# Substitutions in a nanobody against a Burkholderiales tail assembly chaperone

Target sequence: MSTILNRAAILAANDLATVTVDVPEWGGAVIIRSMTGAQRDAYETSLMTKDVSGRYTIDTENMRAKLVIFTAVDETGTPLFTPDDLSALVGKNAAVIERLFVTAQRINGLSKDAVADAEKNSVSGQPDASASGSPQPSA

Starting nanobody, numbered sequentially along the chain: EVQLVESGGGVVQPGGSLRLSCVASRIPFEGGIFAWYRQTPGNQRDWLATIFSSGRKLYADSVKGRFTVSRDNAKNTVYLQMNSLRPEDTALYYCRDIMDEYWGQGTLVTVSS

Computed backbone of the complex, before any changes:
Amino acid sequence: MSTILNRAAILAANDLATVTVDVPEWGGAVIIRSMTGAQRDAYETSLMTKDVSGRYTIDTENMRAKLVIFTAVDETGTPLFTPDDLSALVGKNAAVIERLFVTAQRINGLSKDAVADAEKNSVSGQPDASASGSPQPSA
Amino acid sequence: EVQLVESGGGVVQPGGSLRLSCVASRIPFEGGIFAWYRQTPGNQRDWLATIFSSGRKLYADSVKGRFTVSRDNAKNTVYLQMNSLRPEDTALYYCRDIMDEYWGQGTLVTVSS
């Protein structure tokens, strides 16, 4: 049963999630955090680019590295990167950037299979519920 | 499984209108960033329009003023309203979830007299 929140409770809640991603290729781990609404807007704006004619287009080539820039943080929650780091990140191991990107998508609700699995996987200790063949939401 | 299914294509005369639909099977649609592309034989897919999760819209110059992208989060559907169609708009039209790089199978639009 859910408590109905008031203004004060909503504003006081700490609602940003983090996930630590192991990166043995770099000899350590990276913390990925969910974005605030303002950060989500800034990320989306960063995907709006201009071609050589000055006309707007959509940047799908750098979107992975850009999402890492907006979501990678240190242990205090401070961003590790700025937009100036884009070219350096694009030069990194693509599989590592993909791993970080997929995690960032998931915790920010940008992946089709993100948090839905956690809801359906909350059943513990009962691997066969006798309701055989129940369809599960797939992502 | 994740699927994008385009529909609404067909044959229309120059100056006519069509509305394309793209139904995304599954959650979370509301956070998604969706785009429309088109492709003619022998060419690369051309970007046409994007609708962001905020509802912000961006258009290629070739279709600005004639095409309108929209979304209905309750129906998990993205639309492309195409007005003032020209023979050069004849193409296979694709919907794309930008973040997942998943493509639909496309819906064919033919503009001919």

Every structure and binding outcome here is a prediction from modelling, not a measurement.

## Phenylalanine in place of Leu58

The binder's Leu58, in CDR2, lies against the target's Met48, Tyr56 and Thr57. Is the phenylalanine variant predicted to bind more strongly or more weakly than the starting design?

Result: More strongly, and it becomes the running best. Phe58 keeps only Met48, and the binder shifts. Its Trp47 also reaches Met48, while its Ser54 and Arg56 gain hydrogen bonds to the target's Glu44 and Asp41 backbone, respectively. Binder residues Pro28, Ile33 and Phe52 lose some packing. An aromatic face probably suits the methionine and helps reseat CDR2.

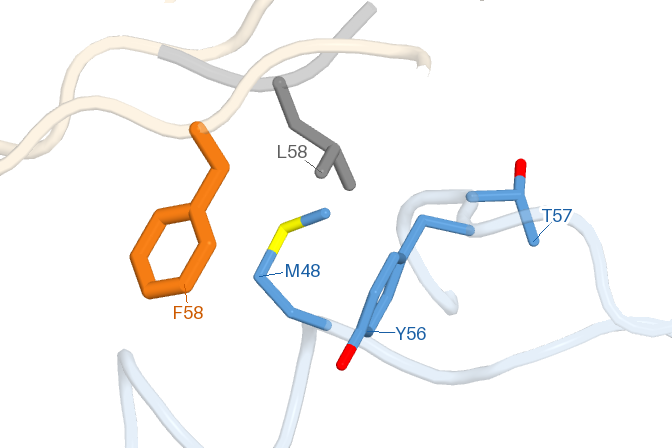
Phenylalanine (orange) in place of Leu58 (gray), with the target's Met48, Tyr56 and Thr57 in blue. Each close-up shows one of several predicted models, with close polar atoms joined by dashes; the description keeps to bonds found in a majority of the models.

## Glutamine in place of Gly31

Gly31, in CDR1, only brushes the target's Arg40, Gly109 and Leu110. Is glutamine predicted to be good or bad for binding?

Result: Neither, so Gly31 stays. Gln31 hydrogen-bonds to Arg40 through both backbone and side chain, but the binder's Ser54 loses its bond to target Glu44, perhaps cancelling the gain.

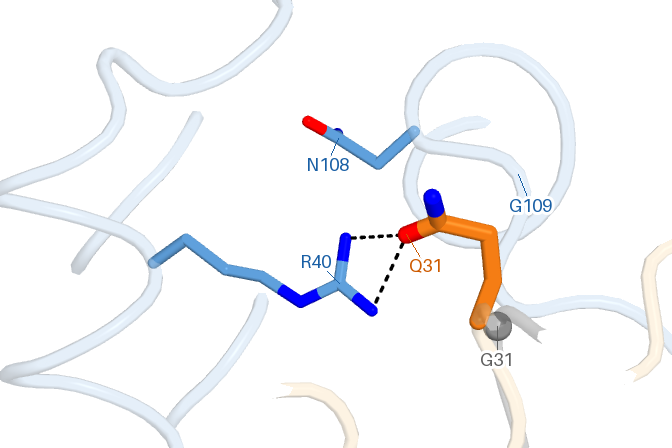
Glutamine in place of Gly31, with target Arg40, Asn108 and Gly109.

## Leucine in place of Pro28

In the running best, CDR1's Pro28 rests on the target's Lys112 and Val115. Could you say whether the predictions favor leucine here?

Result: They are neutral, and Pro28 stays. Leu28 only skims that stretch of the target, while the binder's Arg26 comes against Lys112 and may compensate.

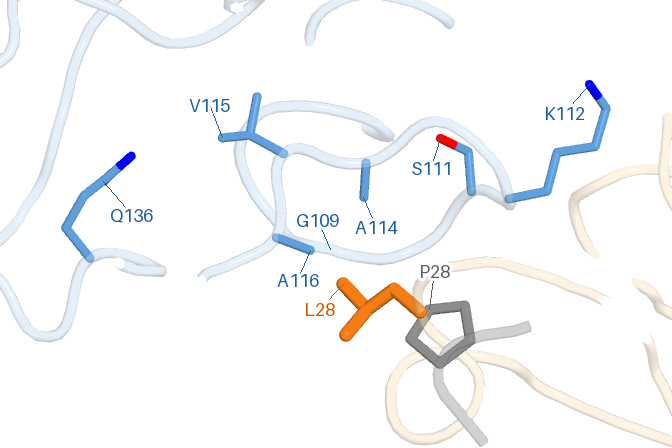
Leucine in place of Pro28, with target residues including Ser111, Lys112 and Val115.

## Isoleucine in place of Phe58

The binder's Phe58 sits against target Met48. What binding outcome is expected with isoleucine, relative to the running best?

Result: Likely impaired, by a large margin, so Phe58 stays. Ile58 still touches Met48, but the binder moves, losing the contacts of its Trp47, Arg56 and Glu101 with the target's Met48, Asp41 and Met63, respectively. A branched aliphatic side chain apparently cannot support the same seating as a flat ring.

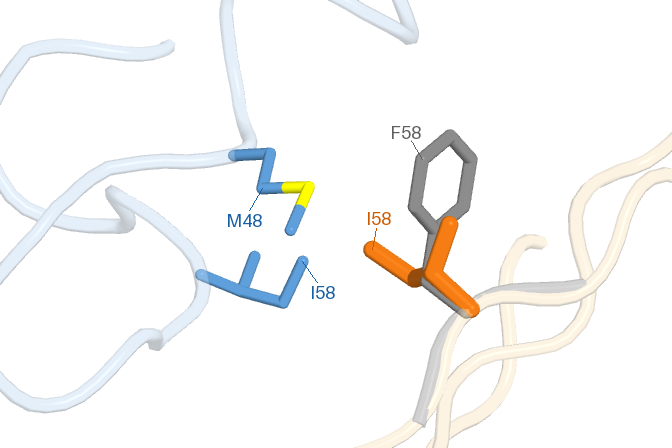
Isoleucine in place of Phe58, with target Met48 and Ile58 and the old binder superimposed on the new pose.

## Lysine in place of Ile98

Ile98, in CDR3, makes hydrophobic contact with the target's Ile58. Would lysine strengthen the binder's predicted grip?

Result: No, the predicted grip is far weaker, and Ile98 stays. The variant has no reliable placement on the target, so its contacts cannot be read. Putting a charge against a nonpolar surface is a plausible cause.

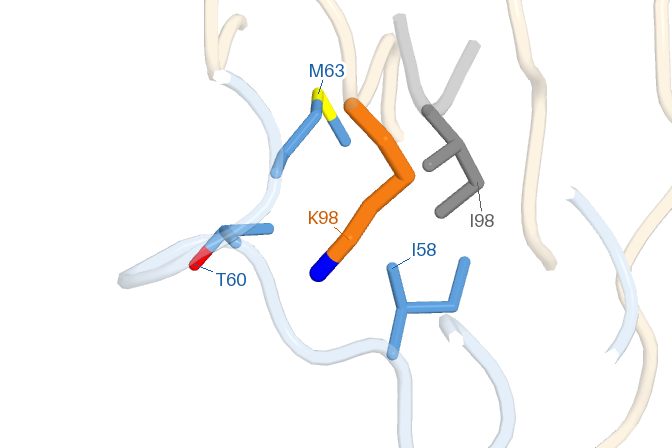
Lysine in place of Ile98, with target Ile58, Thr60 and Met63.

## Valine in place of Phe29

Phe29, in CDR1, has no lasting contact with the target. Can the valine variant out-bind the running best in the predictions?

Result: Yes, and it becomes the running best, carrying both Phe58 and Val29. Val29 makes no consistent contact either, but the binder repositions and its Asp100 gains a hydrogen bond to target Gln105. The effect seems indirect, perhaps through loop shape; the contacts do not establish how.

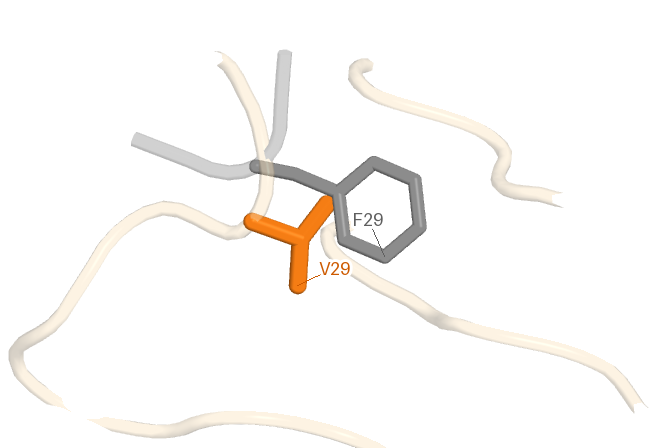
Valine in place of Phe29, with no target residue close enough to draw.

## Tyrosine in place of Phe52

CDR2's Phe52 nestles against the target's Glu44, Leu47 and Met48. Is the tyrosine variant a stronger or weaker predicted binder than the running best?

Result: Weaker, so Phe52 stays. Tyr52 still touches Glu44 and hydrogen-bonds to its backbone, but leaves Leu47 and Met48 as the pose changes. Even with a new salt bridge from binder Arg56 to Glu44, the polar gains apparently do not repay the lost hydrophobic packing.

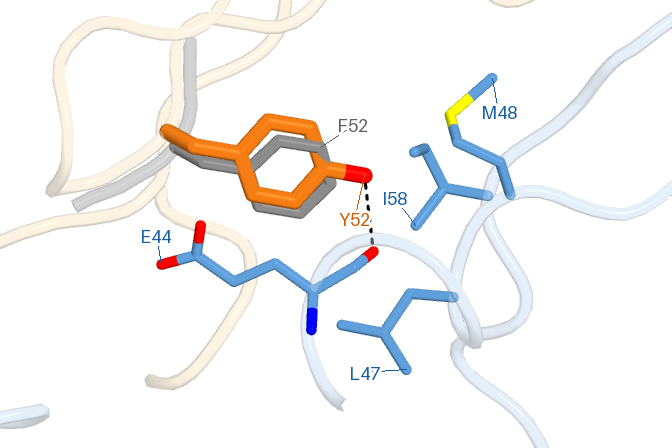
Tyrosine in place of Phe52, with target Glu44, Leu47, Met48 and Ile58.

## Asparagine in place of Ser53

Ser53, in CDR2, hydrogen-bonds to target Glu44 through its backbone and side chain. Good or bad for predicted binding: asparagine here?

Result: Neither, and Ser53 stays. Asn53 gives up those bonds and leans on target Leu110. The binder's Arg56 forms a salt bridge with Glu44, which may make up the difference.

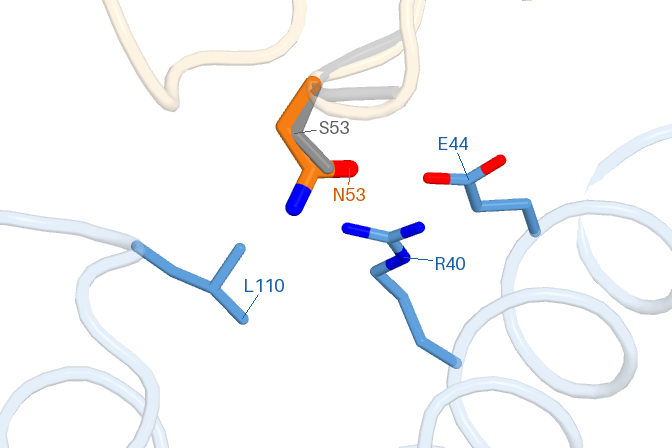
Asparagine in place of Ser53, with target Arg40, Glu44 and Leu110 and the old binder superimposed on the new pose.

## Isoleucine in place of Ser53

This substitution also removes the serine hydroxyl that bonds to target Glu44. Would you expect isoleucine to be favorable for binding?

Result: It is predicted to be neutral, so Ser53 remains. Ile53 keeps the backbone bond to Glu44 and contacts the target's Arg40 and Leu110. Binder Ser54 adds a backbone bond to Glu44, while binder Met99 loses Leu110. The hydroxyl seems dispensable when other contacts replace it.

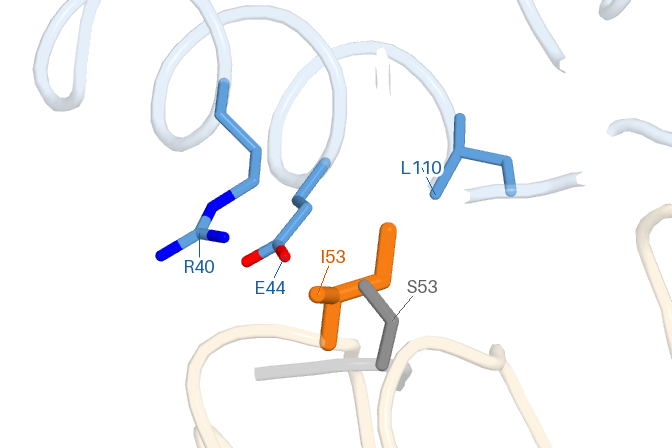
Isoleucine in place of Ser53, with target Arg40, Glu44 and Leu110.

## Leucine in place of Met99

CDR3's Met99 lies among the target's Tyr43, Phe101 and Leu110. How is the leucine variant expected to compare with the running best?

Result: Likely comparable, and Met99 stays. Leu99 keeps Phe101 and Leu110, exchanging Tyr43 for Met63 and Gln105, while binder Asp100 loses its packing with target Lys112. This largely nonpolar patch appears to accept either hydrophobic side chain.

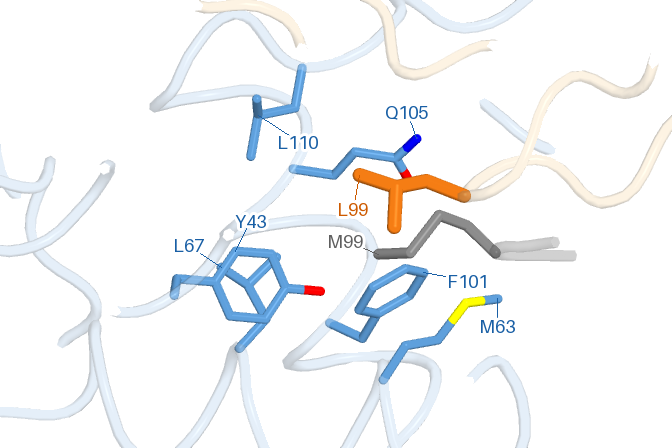
Leucine in place of Met99, with target residues including Tyr43, Met63, Phe101 and Leu110.

## Serine in place of Asp100

Asp100, in CDR3, hydrogen-bonds to the target's Gln105 and to the backbone of Lys112, which it also rests against. Would serine tighten the modelled grip?

Result: No, predicted binding stays roughly where it was, and Asp100 is kept. Ser100 retains only the packing with Lys112, and binder Trp47 loses target Thr57. A new salt bridge from binder Arg56 to target Asp41 may offset these losses.

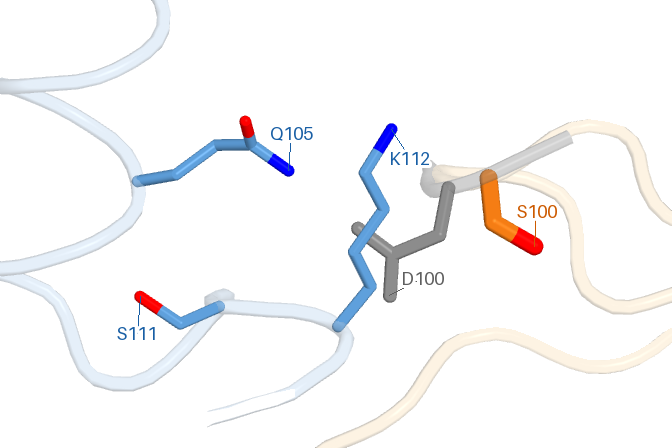
Serine in place of Asp100, with target Gln105, Ser111 and Lys112.

## Lysine in place of Asp100

This substitution reverses the charge beside the target's Gln105 and Lys112. Is the variant predicted to out-bind the running best?

Result: No, it ties, so Asp100 remains. Lys100 hydrogen-bonds to target Ser111 instead. The binder shifts, losing contacts at its Ile27, Ser53 and Met99, while its Arg56 gains salt bridges to the target's Asp41 and Glu44. A negative charge at position 100 does not seem essential.

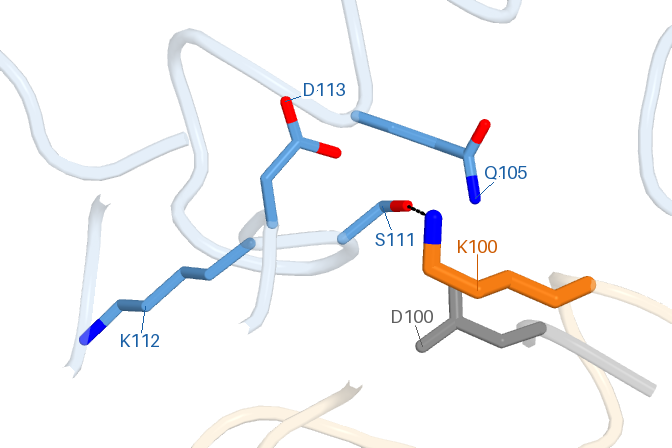
Lysine in place of Asp100, with target Gln105, Ser111, Lys112 and Asp113.

## Phenylalanine in place of Tyr102

Tyr102, at the end of CDR3, just grazes target Lys112. Is the phenylalanine variant predicted to be stronger or weaker than the running best?

Result: About on par, and Tyr102 stays. Phe102 has no persistent target contact, suggesting that this position contributes little.

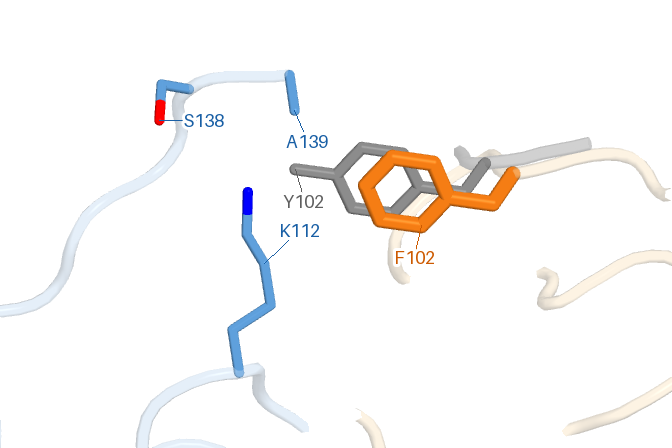
Phenylalanine in place of Tyr102, with target Lys112, Ser138 and Ala139.

## Leucine in place of Phe58

The binder's Phe58 contacts target Met48, and this substitution restores the starting residue with Val29 now present. Is that good or bad for predicted binding?

Result: Bad, so Phe58 stays. Leu58 touches the target's Met48 and Tyr56, but the pose moves and binder Arg56 loses its bond to the Asp41 backbone of the target. Isoleucine lost that bond too, suggesting that the ring helps position the loop.

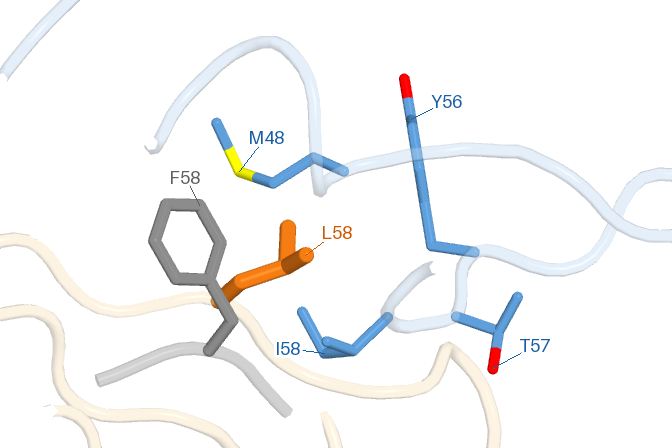
Leucine in place of Phe58, with target Met48, Tyr56, Thr57 and Ile58.

## Threonine in place of Ser54

CDR2's Ser54 hydrogen-bonds to target Glu44. Could you say whether threonine is a favorable substitution in the predictions?

Result: It is neither favorable nor harmful, and Ser54 stays. The binder shifts, leaving Thr54 only loosely in touch with the target's Asp41 and Glu44. The serine's bond appears expendable.

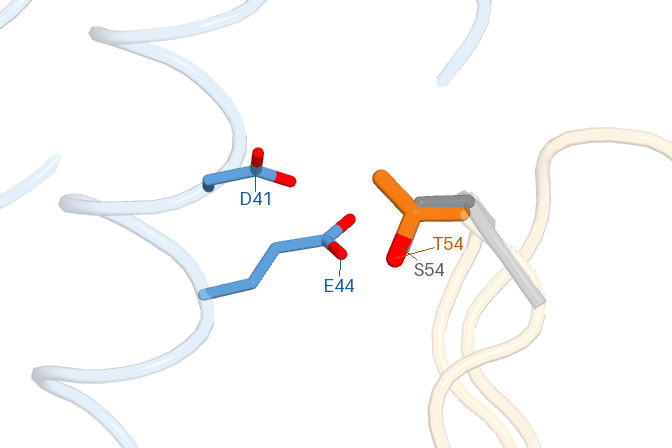
Threonine in place of Ser54, with target Asp41 and Glu44.

## Isoleucine in place of Glu101

Glu101, in CDR3, lies against the target's Met63 and forms a salt bridge with its Arg64. What outcome is expected for isoleucine, relative to the running best?

Result: Binding is likely impaired, so Glu101 stays. Ile101 keeps Met63 but cannot pair with Arg64, and the pose changes. Losing that charge pair probably outweighs a new one between binder Arg56 and target Glu44.

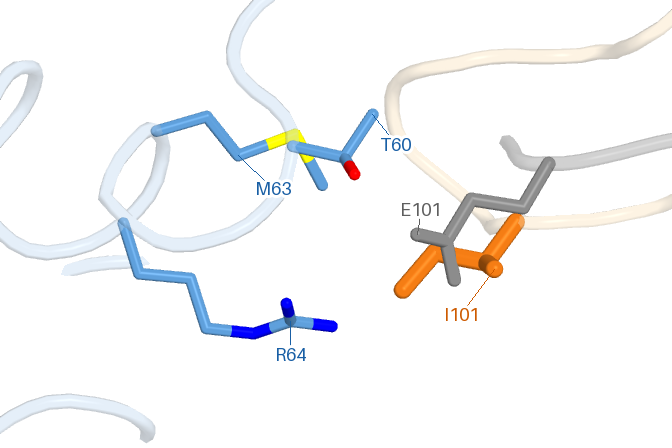
Isoleucine in place of Glu101, with target Thr60, Met63 and Arg64.

## Tyrosine in place of Thr50

Thr50, in CDR2, makes only glancing contact with the target's Met48 and Ile58. Would tyrosine strengthen the computed grip?

Result: No, it is predicted to weaken it, and Thr50 stays. Tyr50 presses against both residues and hydrogen-bonds to the target's Glu44 backbone. The binder moves, its Phe52 gaining target Thr45 and its Trp47 losing target Thr57. The added contacts do not explain the decline; the bulky ring may force a poorer seating.

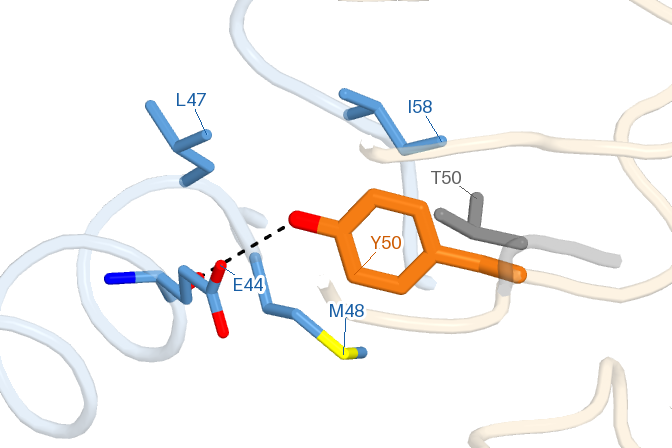
Tyrosine in place of Thr50, with target Glu44, Leu47, Met48 and Ile58.

## Tyrosine in place of Phe58

This substitution adds a hydroxyl to the binder ring that meets target Met48. Can the variant beat the running best in predicted binding?

Result: No, it ties, and Phe58 stays. Tyr58 holds on to Met48 despite a shift in pose. Both aromatic residues thus fare better than leucine or isoleucine, pointing to the ring as the useful feature.

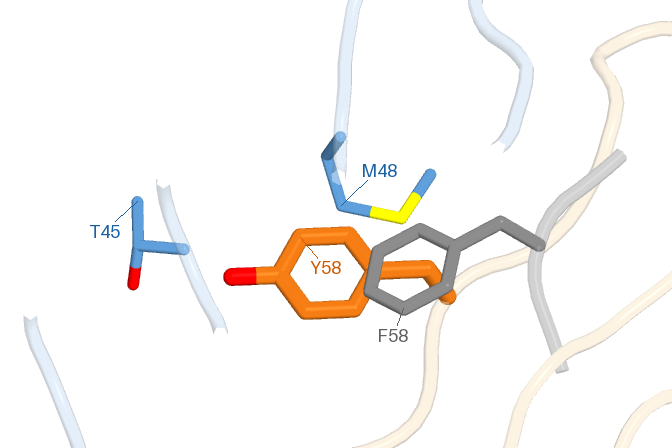
Tyrosine in place of Phe58, with target Thr45 and Met48.

## The best design and what this target wants

The best design has phenylalanine in place of Leu58 and valine in place of Phe29. It is predicted to bind far better than the starting design, with moderate confidence in the modelled interface.

Final sequence: EVQLVESGGGVVQPGGSLRLSCVASRIPVEGGIFAWYRQTPGNQRDWLATIFSSGRKFYADSVKGRFTVSRDNAKNTVYLQMNSLRPEDTALYYCRDIMDEYWGQGTLVTVSS

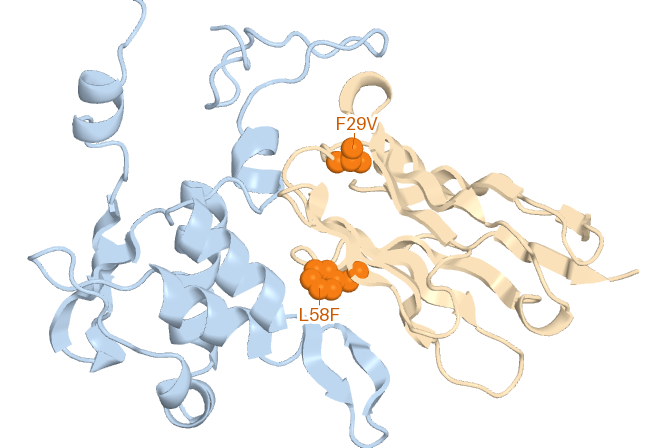
The final complex, with the target in pale blue, the binder in pale orange and the substituted side chains as orange spheres.

The predictions favor aromatic packing around the target's Met48, supplied by the binder's Trp47, Phe52 and Phe58. Position 58 accepts phenylalanine or tyrosine, while position 52 prefers phenylalanine. In CDR3, they favor hydrophobic Ile98 against the target's Ile58 and Thr60, methionine or leucine at 99 against the target's Phe101 and Leu110, and acidic Glu101 paired with target Arg64. Away from direct contact, valine is preferred to phenylalanine at binder position 29.

Binder positions 53, 54 and 100 supply hydrogen bonds but tolerate the substitutions tried, as do the peripheral positions 28, 31 and 102. Added hydrogen bonds or salt bridges do not by themselves ensure better predicted binding. The predictions argue most strongly against isoleucine at binder position 58 and lysine at 98, and also against leucine at 58, tyrosine at 50 or 52, and trading the charge at 101 for isoleucine.